# Reading a Nanobody Interface on a DUF2218 Domain

The target is a DUF2218 domain-containing protein from an unclassified *Schaalia*; the sequence may be one domain of it. The binder is a nanobody, a single antibody domain that binds through three loops, CDR1 to CDR3. Every structure, contact and binding outcome described here was computed, not measured.

Target sequence: MTITSTGTCATSRAARYSKQLVSHMSRRHGGEWDSEADRGYILFPTTRADLKCADDMMTITVEAEDEETATFLEDVIERHLVKFGAKDNLTMQWTRS

Starting nanobody: QVQLVESGGGSVQAGGSLRLSCAASGKTDDIENYGWFRQAPGKEREGVAALDLFDDKAYYADSVKGRFTVSLDNAKNTVYLQMNSLKPEDTALYYCAAGYYSTGSLGPLLFIDYWGQGTQVTVSA

This is the structural model for those sequences.
């Protein structure tokens, strides 16, 4: 059983921060950012996060094997995004499906 | 790549103190989390202490709060675990750990990127 969580963050610099986030978080297990498509992904040991940007909105979807892992991924991703975009006071809203 | 080498383990009487060291070498600039884990015979490896360099906070397991202190010497690139008021139940193989991702916690084992070989701590009654 997998848990899917979708996070959104509104910012005029969505593509810039998404690229920065993917570049930073892909160093261990991989990931790619496609600037032409404004989407990308980050690999984790047992799962991945998918990112896309449109209309000044960043959308990040994570899949996790259980609630603890889902919460961990949400927290890790948000902590880095908030620090990278500190001057813009970024926040994320996460919705489990 | 990052290498972690522990030292400072040994045998001590209950109530005593030990200081573990973990020398980190290699490309450490991207490490966001250093931690100490331990594994007693017949038990799963458990988190003991973590130093999160992203938020500059230390995190501890409830069983060691007030007795153990984790710290980093940036000049020597060495992580320490000061263990005071040791108890027999602290007997375990202690591992240094490092990870690329801050968790704001002791963190799941899944997100530990590097491990040391371990150093034995034995506490006699």

Both chains are numbered sequentially from their first residue. "The parent" is always the best design so far, and only a mutant predicted to beat it passes its edits on.

## The Site

In the starting model, the nanobody lay across two target helices and nearby loops. One side of the site was basic. There, binder D30 paired with target R27, D52 and D55 with R79, and E32 hydrogen-bonded to H24 and H80, while F54 lay on H80 and K83. The other side was greasier: binder Y101 sat among M25, F44 and V76, and P108 and F111 met F72. Y100 rested on R28.

## CDR2 and Residue 101

The first mutant was F54L + Y101D. In the parent, F54 covered H80 and K83 and made a backbone hydrogen bond to K83; Y101 filled the space by M25, F44 and V76 and hydrogen-bonded to the backbone of M25. Against the parent, this mutant was predicted to underperform. The model gave no trustworthy placement for either new side chain. One plausible reason is that aspartate puts a charge where an aromatic ring had met nonpolar side chains.

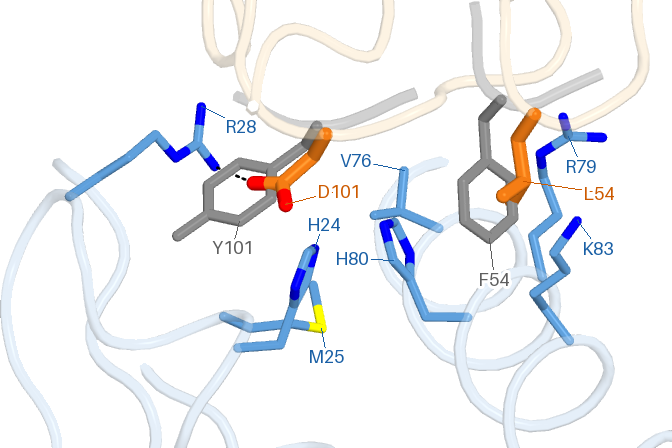
Binder edits F54L and Y101D near target M25, V76, H80 and K83, with old side chains gray, new ones orange and target residues blue. The close-ups each come from a single predicted structure, whose polar contacts are dashed; the text counts only contacts that most of the models share.

Next came D52Q + F54P. D52 held a salt bridge with R79, and F54 had the contacts just described. When the pair was introduced into the parent, predicted binding declined. The new contacts could not be read reliably, but glutamine is neutral and cannot replace aspartate's salt bridge, which may be part of the cause.

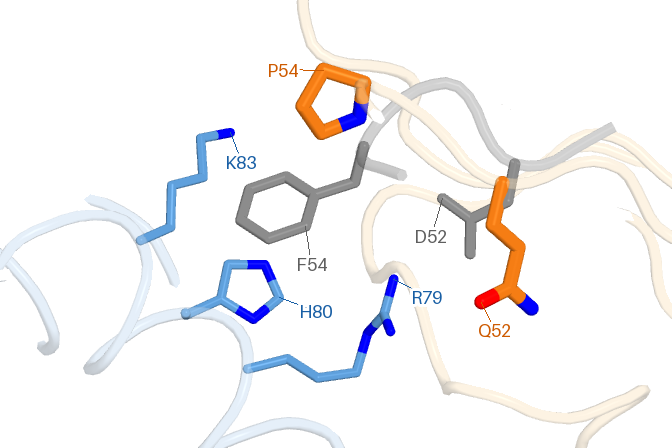
Binder edits D52Q and F54P near target R79, H80 and K83.

Y101V + D113Q returned to the greasy pocket and added a position at its edge, where D113 only grazed R28 and H29. Mutant against parent, the computed verdict was equivalent, so the parent stayed. V101 made just light contact with M25 and V76, and Q113 skimmed H29. Valine is smaller than tyrosine but still nonpolar, which may be why the loss of contact was tolerated.

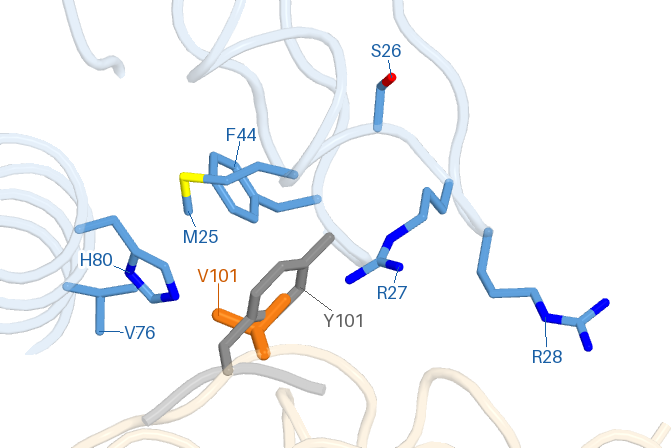
Binder edit Y101V near target M25, R28, F44 and V76.

D30S + Y101K touched both sides of the site: D30 packed against R27 and formed a salt bridge with it, while Y101 kept its pocket. The mutant was predicted to bind less strongly than the parent. Neither new residue was placed with confidence. Serine has no charge to offer R27, and lysine brings a positive one to a site already rich in arginine, so charge probably counted against the pair.

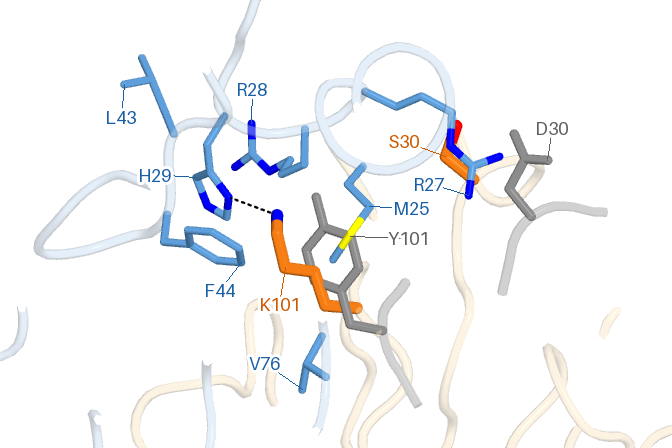
Binder edits D30S and Y101K near target M25, R27, R28, F44 and V76.

In F54S + Y101N, two aromatic residues with the contacts already given became small polar ones. In silico, affinity declined relative to the parent. The model again left the new contacts unresolved; the likely cost was the loss of two large nonpolar surfaces, though the shares cannot be separated.

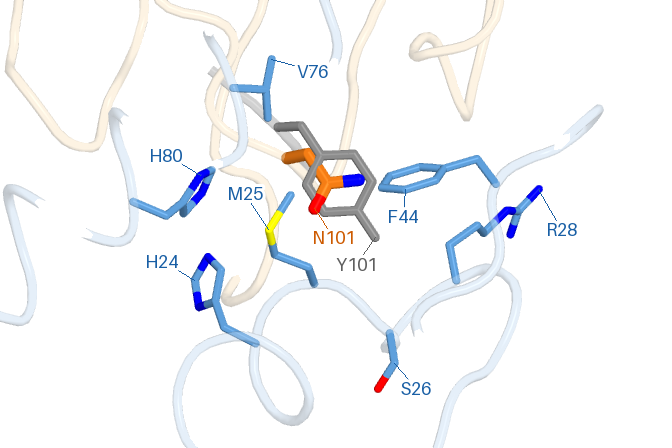
Binder edit Y101N near target M25, F44, V76 and H80.

## CDR1 and the Start of CDR3

E32L + Y100R changed E32, which hydrogen-bonded to H24 and H80 and packed against H80, and Y100, which lay on R28. The edits appeared detrimental to binding, by prediction. No dependable new contacts emerged. Leucine cannot hydrogen-bond through its side chain, and arginine would face R28 with like charge, so either change could have contributed.

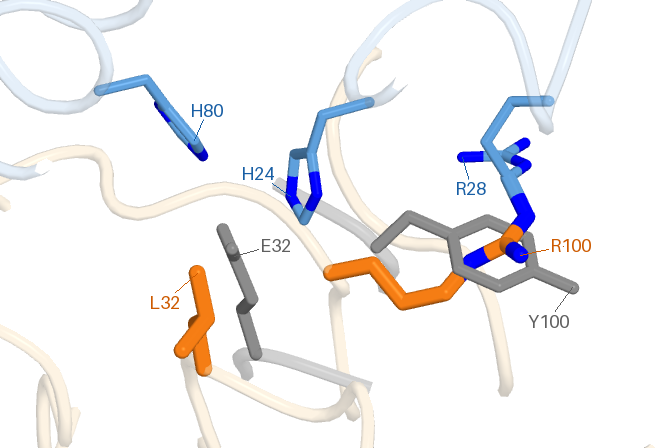
Binder edits E32L and Y100R near target H24, R28 and H80.

## The F72 Patch and the Rest of CDR3

L110F + F111L exchanged neighboring side chains. L110 merely skirted P45 and T46, while F111 packed against F72 and L73. Against the parent, the mutant was predicted to come out even, and the parent stayed. F110 now covered T69, F72 and L73, while L111 slipped to light contact with P45 and V76. Apparently one aromatic ring took over the other's nonpolar role.

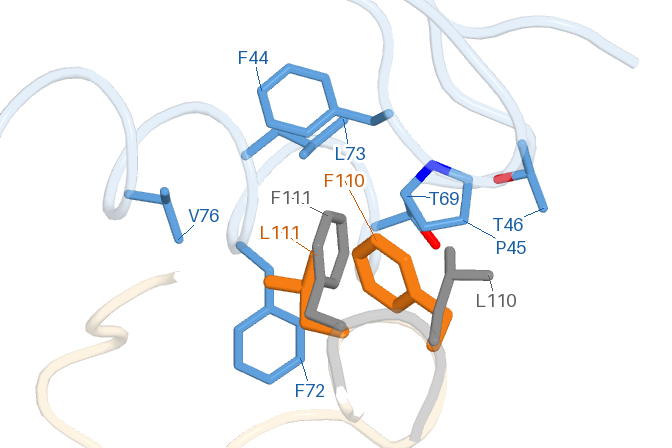
Binder edits L110F and F111L near target P45, T46, T69, F72 and L73.

T103S + G107A made two small changes: T103 lightly met F72, V76 and R79, and G107 had no lasting contact. When they were introduced into the parent, predicted binding improved by a large margin, and both were carried forward. S103 and A107 now packed against F72, P108 reached E68 and L110 reached T46. F54's backbone bond to K83 was absent from this model. Alanine's added methyl group plausibly helped cover F72, but the pair cannot be divided.

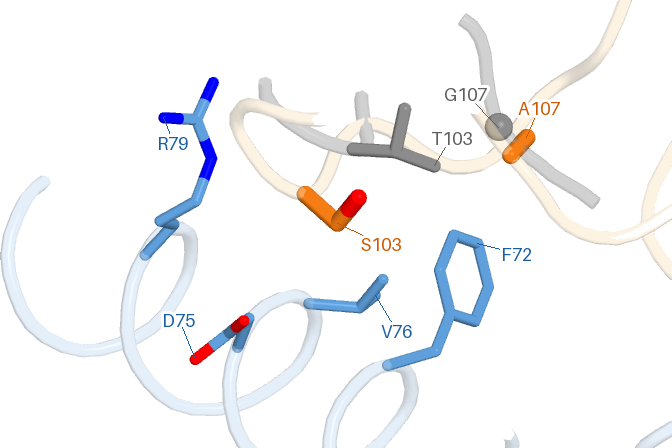
Binder edits T103S and G107A near target F72, D75, V76 and R79.

In this new parent, F111 packed against F44, P45, T69, F72 and L73, while L106 touched nothing steadily. The next mutant was L106F + F111Y. Mutant against parent, the computed verdict was better, and both edits were kept. Y111 held all five neighbors, added T46 and hydrogen-bonded to it; F106 still had no steady contact. The gain may reflect tyrosine's hydroxyl, which adds a polar bond to an aromatic ring.

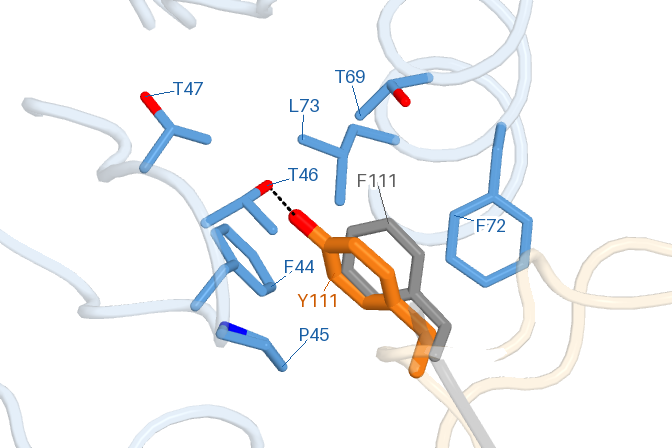
Binder edit F111Y near target F44, P45, T46, T69, F72 and L73.

D56N + L110A followed. D56 had no steady target contact, and L110 packed against T46. The mutant was predicted to bind more strongly than the parent, and both edits joined it. N56 remained without a steady partner and A110 only skimmed P45 and T46, so the contacts do not explain the gain.

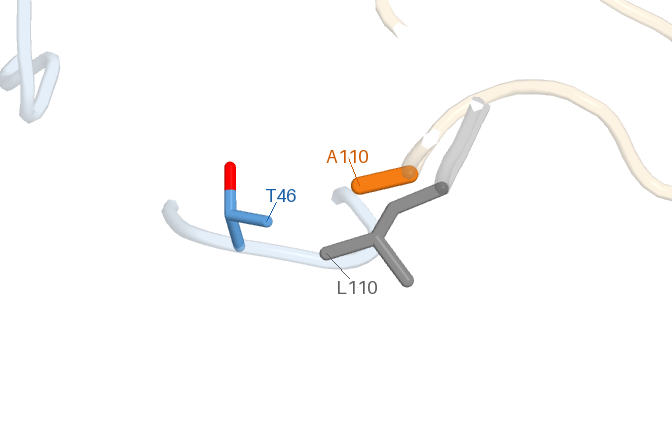
Binder edit L110A near target T46.

G99W + L109K altered two residues that had no steady contact with the target. In silico, affinity improved over the parent, and both edits were carried forward. W99 and K109 also lacked steady contacts. D30 gained packing against R28 and Y101 lost P45, but these shifts are too indirect to account for the result.

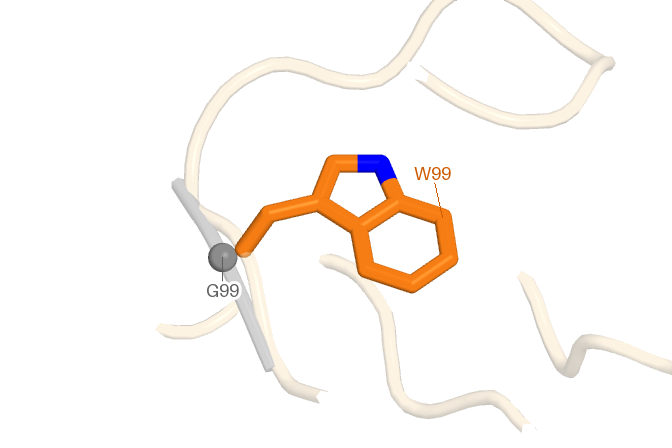
Binder edit G99W, with no target residue close enough to be drawn.

S103T + Y111F restored a threonine and removed a hydroxyl. S103 packed against F72; Y111 had its broad aromatic contacts and the bond to T46. The edits appeared strongly detrimental to binding, by prediction. T103 gained D75 and V76, but F111 lost T46, and D30 lost its packing and salt bridge with R28. Phenylalanine cannot make tyrosine's side-chain hydrogen bond, a likely part of the cost.

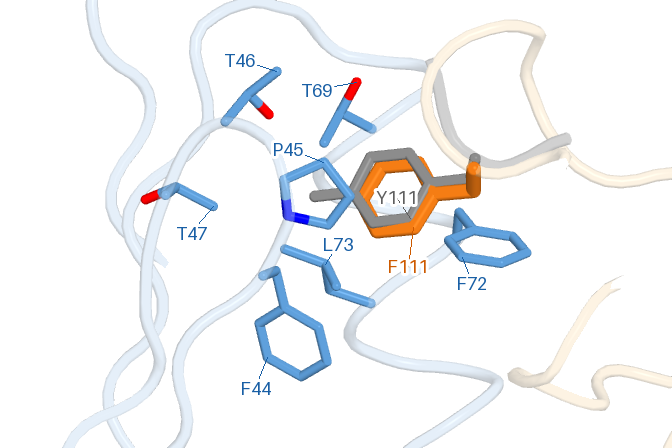
Binder edit Y111F near target F44, P45, T46, T69, F72 and L73.

## The R79 Pair and Residue 103

D52Y + D55I replaced both aspartates paired with R79. Against the parent, this mutant was predicted to underperform by a wide margin. Y52 found no steady contact and I55 only grazed R79; D30 also lost R28. The probable reason is charge: neither replacement can form a salt bridge with arginine.

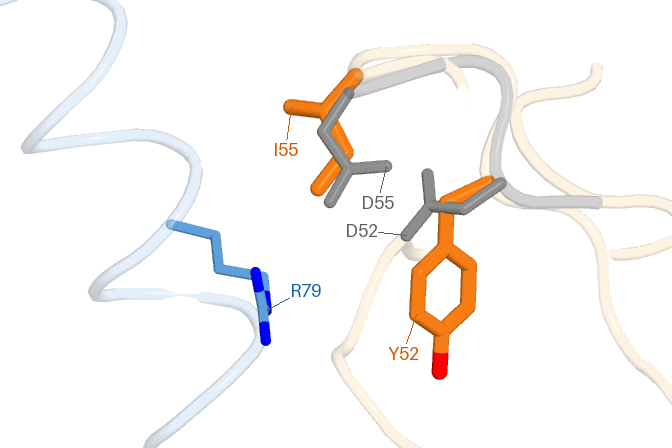
Binder edits D52Y and D55I near target R79.

D55L + S103V paired one of those aspartates with the serine on F72. When the edits were introduced into the parent, predicted binding declined sharply. L55 still packed against R79, and V103 touched F72 and V76 and made a backbone hydrogen bond to R79. Yet D52 lost its salt bridge as well, and Y101 lost H29. Nonpolar contact with R79 seemingly did not make up for lost charge pairing.

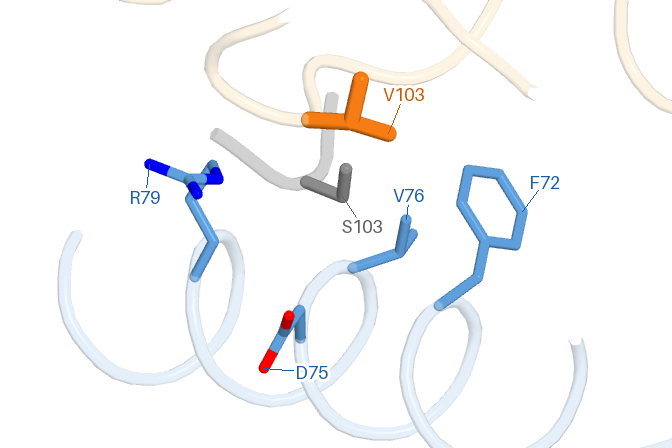
Binder edit S103V near target F72, D75, V76 and R79.

Y101D + Y111H struck two tyrosines. Y101 now packed against M25, H29, F44, F72 and V76 and hydrogen-bonded to H29; Y111 had the contacts already described. Mutant against parent, the computed verdict was worse. D101 gained a salt bridge with R28 but lost M25 and H29. H111 kept the T46 bond but lost F44 and L73. The new charge pair probably did not repay the lost aromatic cover.

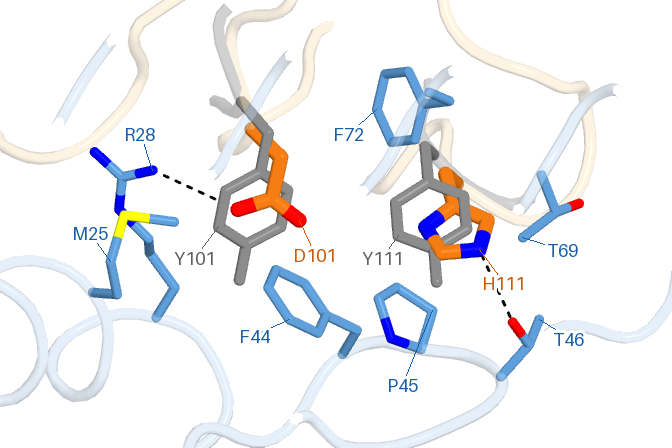
Binder edits Y101D and Y111H near target M25, R28, F44, T46 and F72.

F54Y + S103D began from F54 against R79, H80 and K83, with its backbone bond to K83 present, and S103 against F72. The mutant was predicted to bind far less strongly than the parent. Y54 kept every one of F54's contacts. D103 touched F72, D75 and V76, placing its negative charge near that of D75; this repulsion is the likeliest reason.

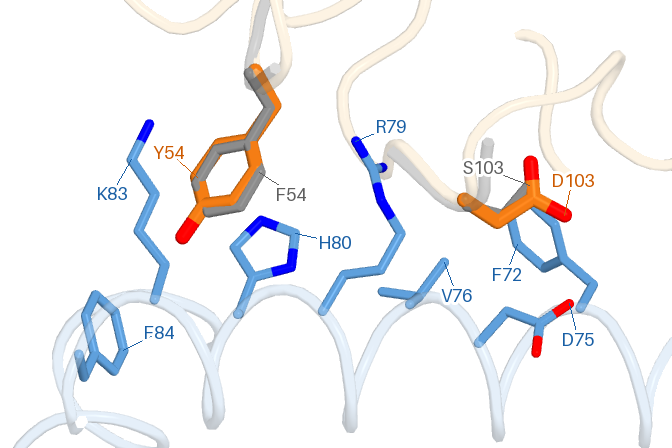
Binder edits F54Y and S103D near target F72, D75, V76, R79, H80 and K83.

## The Final Design

The best design was therefore the parent carrying D56N, G99W, T103S, L106F, G107A, L109K, L110A and F111Y. It was predicted to bind far better than the starting nanobody.

Final nanobody: QVQLVESGGGSVQAGGSLRLSCAASGKTDDIENYGWFRQAPGKEREGVAALDLFDNKAYYADSVKGRFTVSLDNAKNTVYLQMNSLKPEDTALYYCAAWYYSSGSFAPKAYIDYWGQGTQVTVSA

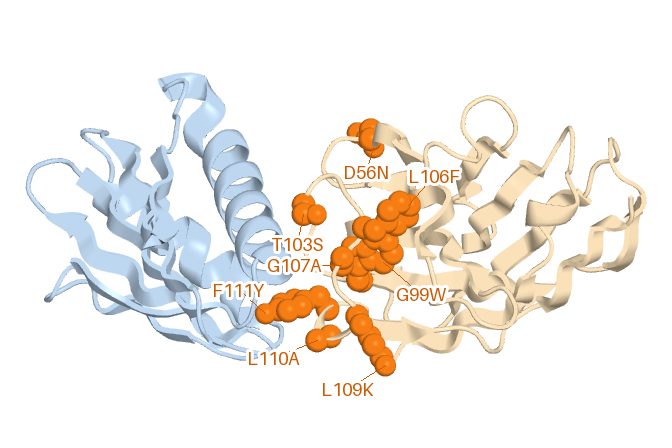
The whole final complex, with target pale blue, binder pale orange and the side chains that differ from the start as orange spheres.

## What This Target Wants from a Binder

The predictions favor acidic side chains facing the basic side of the target: D30 toward R27 and R28, E32 toward H24 and H80, and D52 and D55 toward R79. Every neutral replacement tried there came with a predicted loss, though always alongside another edit. Position 54 favors a large aromatic; leucine, proline and serine all accompanied losses, and tyrosine kept the contacts but was tested only beside S103D.

On the greasy side, position 101 favors tyrosine, with valine perhaps tolerated; aspartate, lysine and asparagine all coincided with losses. Position 111 favors tyrosine, which joins aromatic cover over F72 to a hydrogen bond with T46. Position 103 seems to favor small serine, and an acid beside D75 is best avoided. Alanine at 107 suits F72. The gains that came with D56N, L110A, G99W and L109K remain unexplained by contacts, so they offer no clear rule. Because edits were tested in pairs, each of these lessons is a lead to test singly.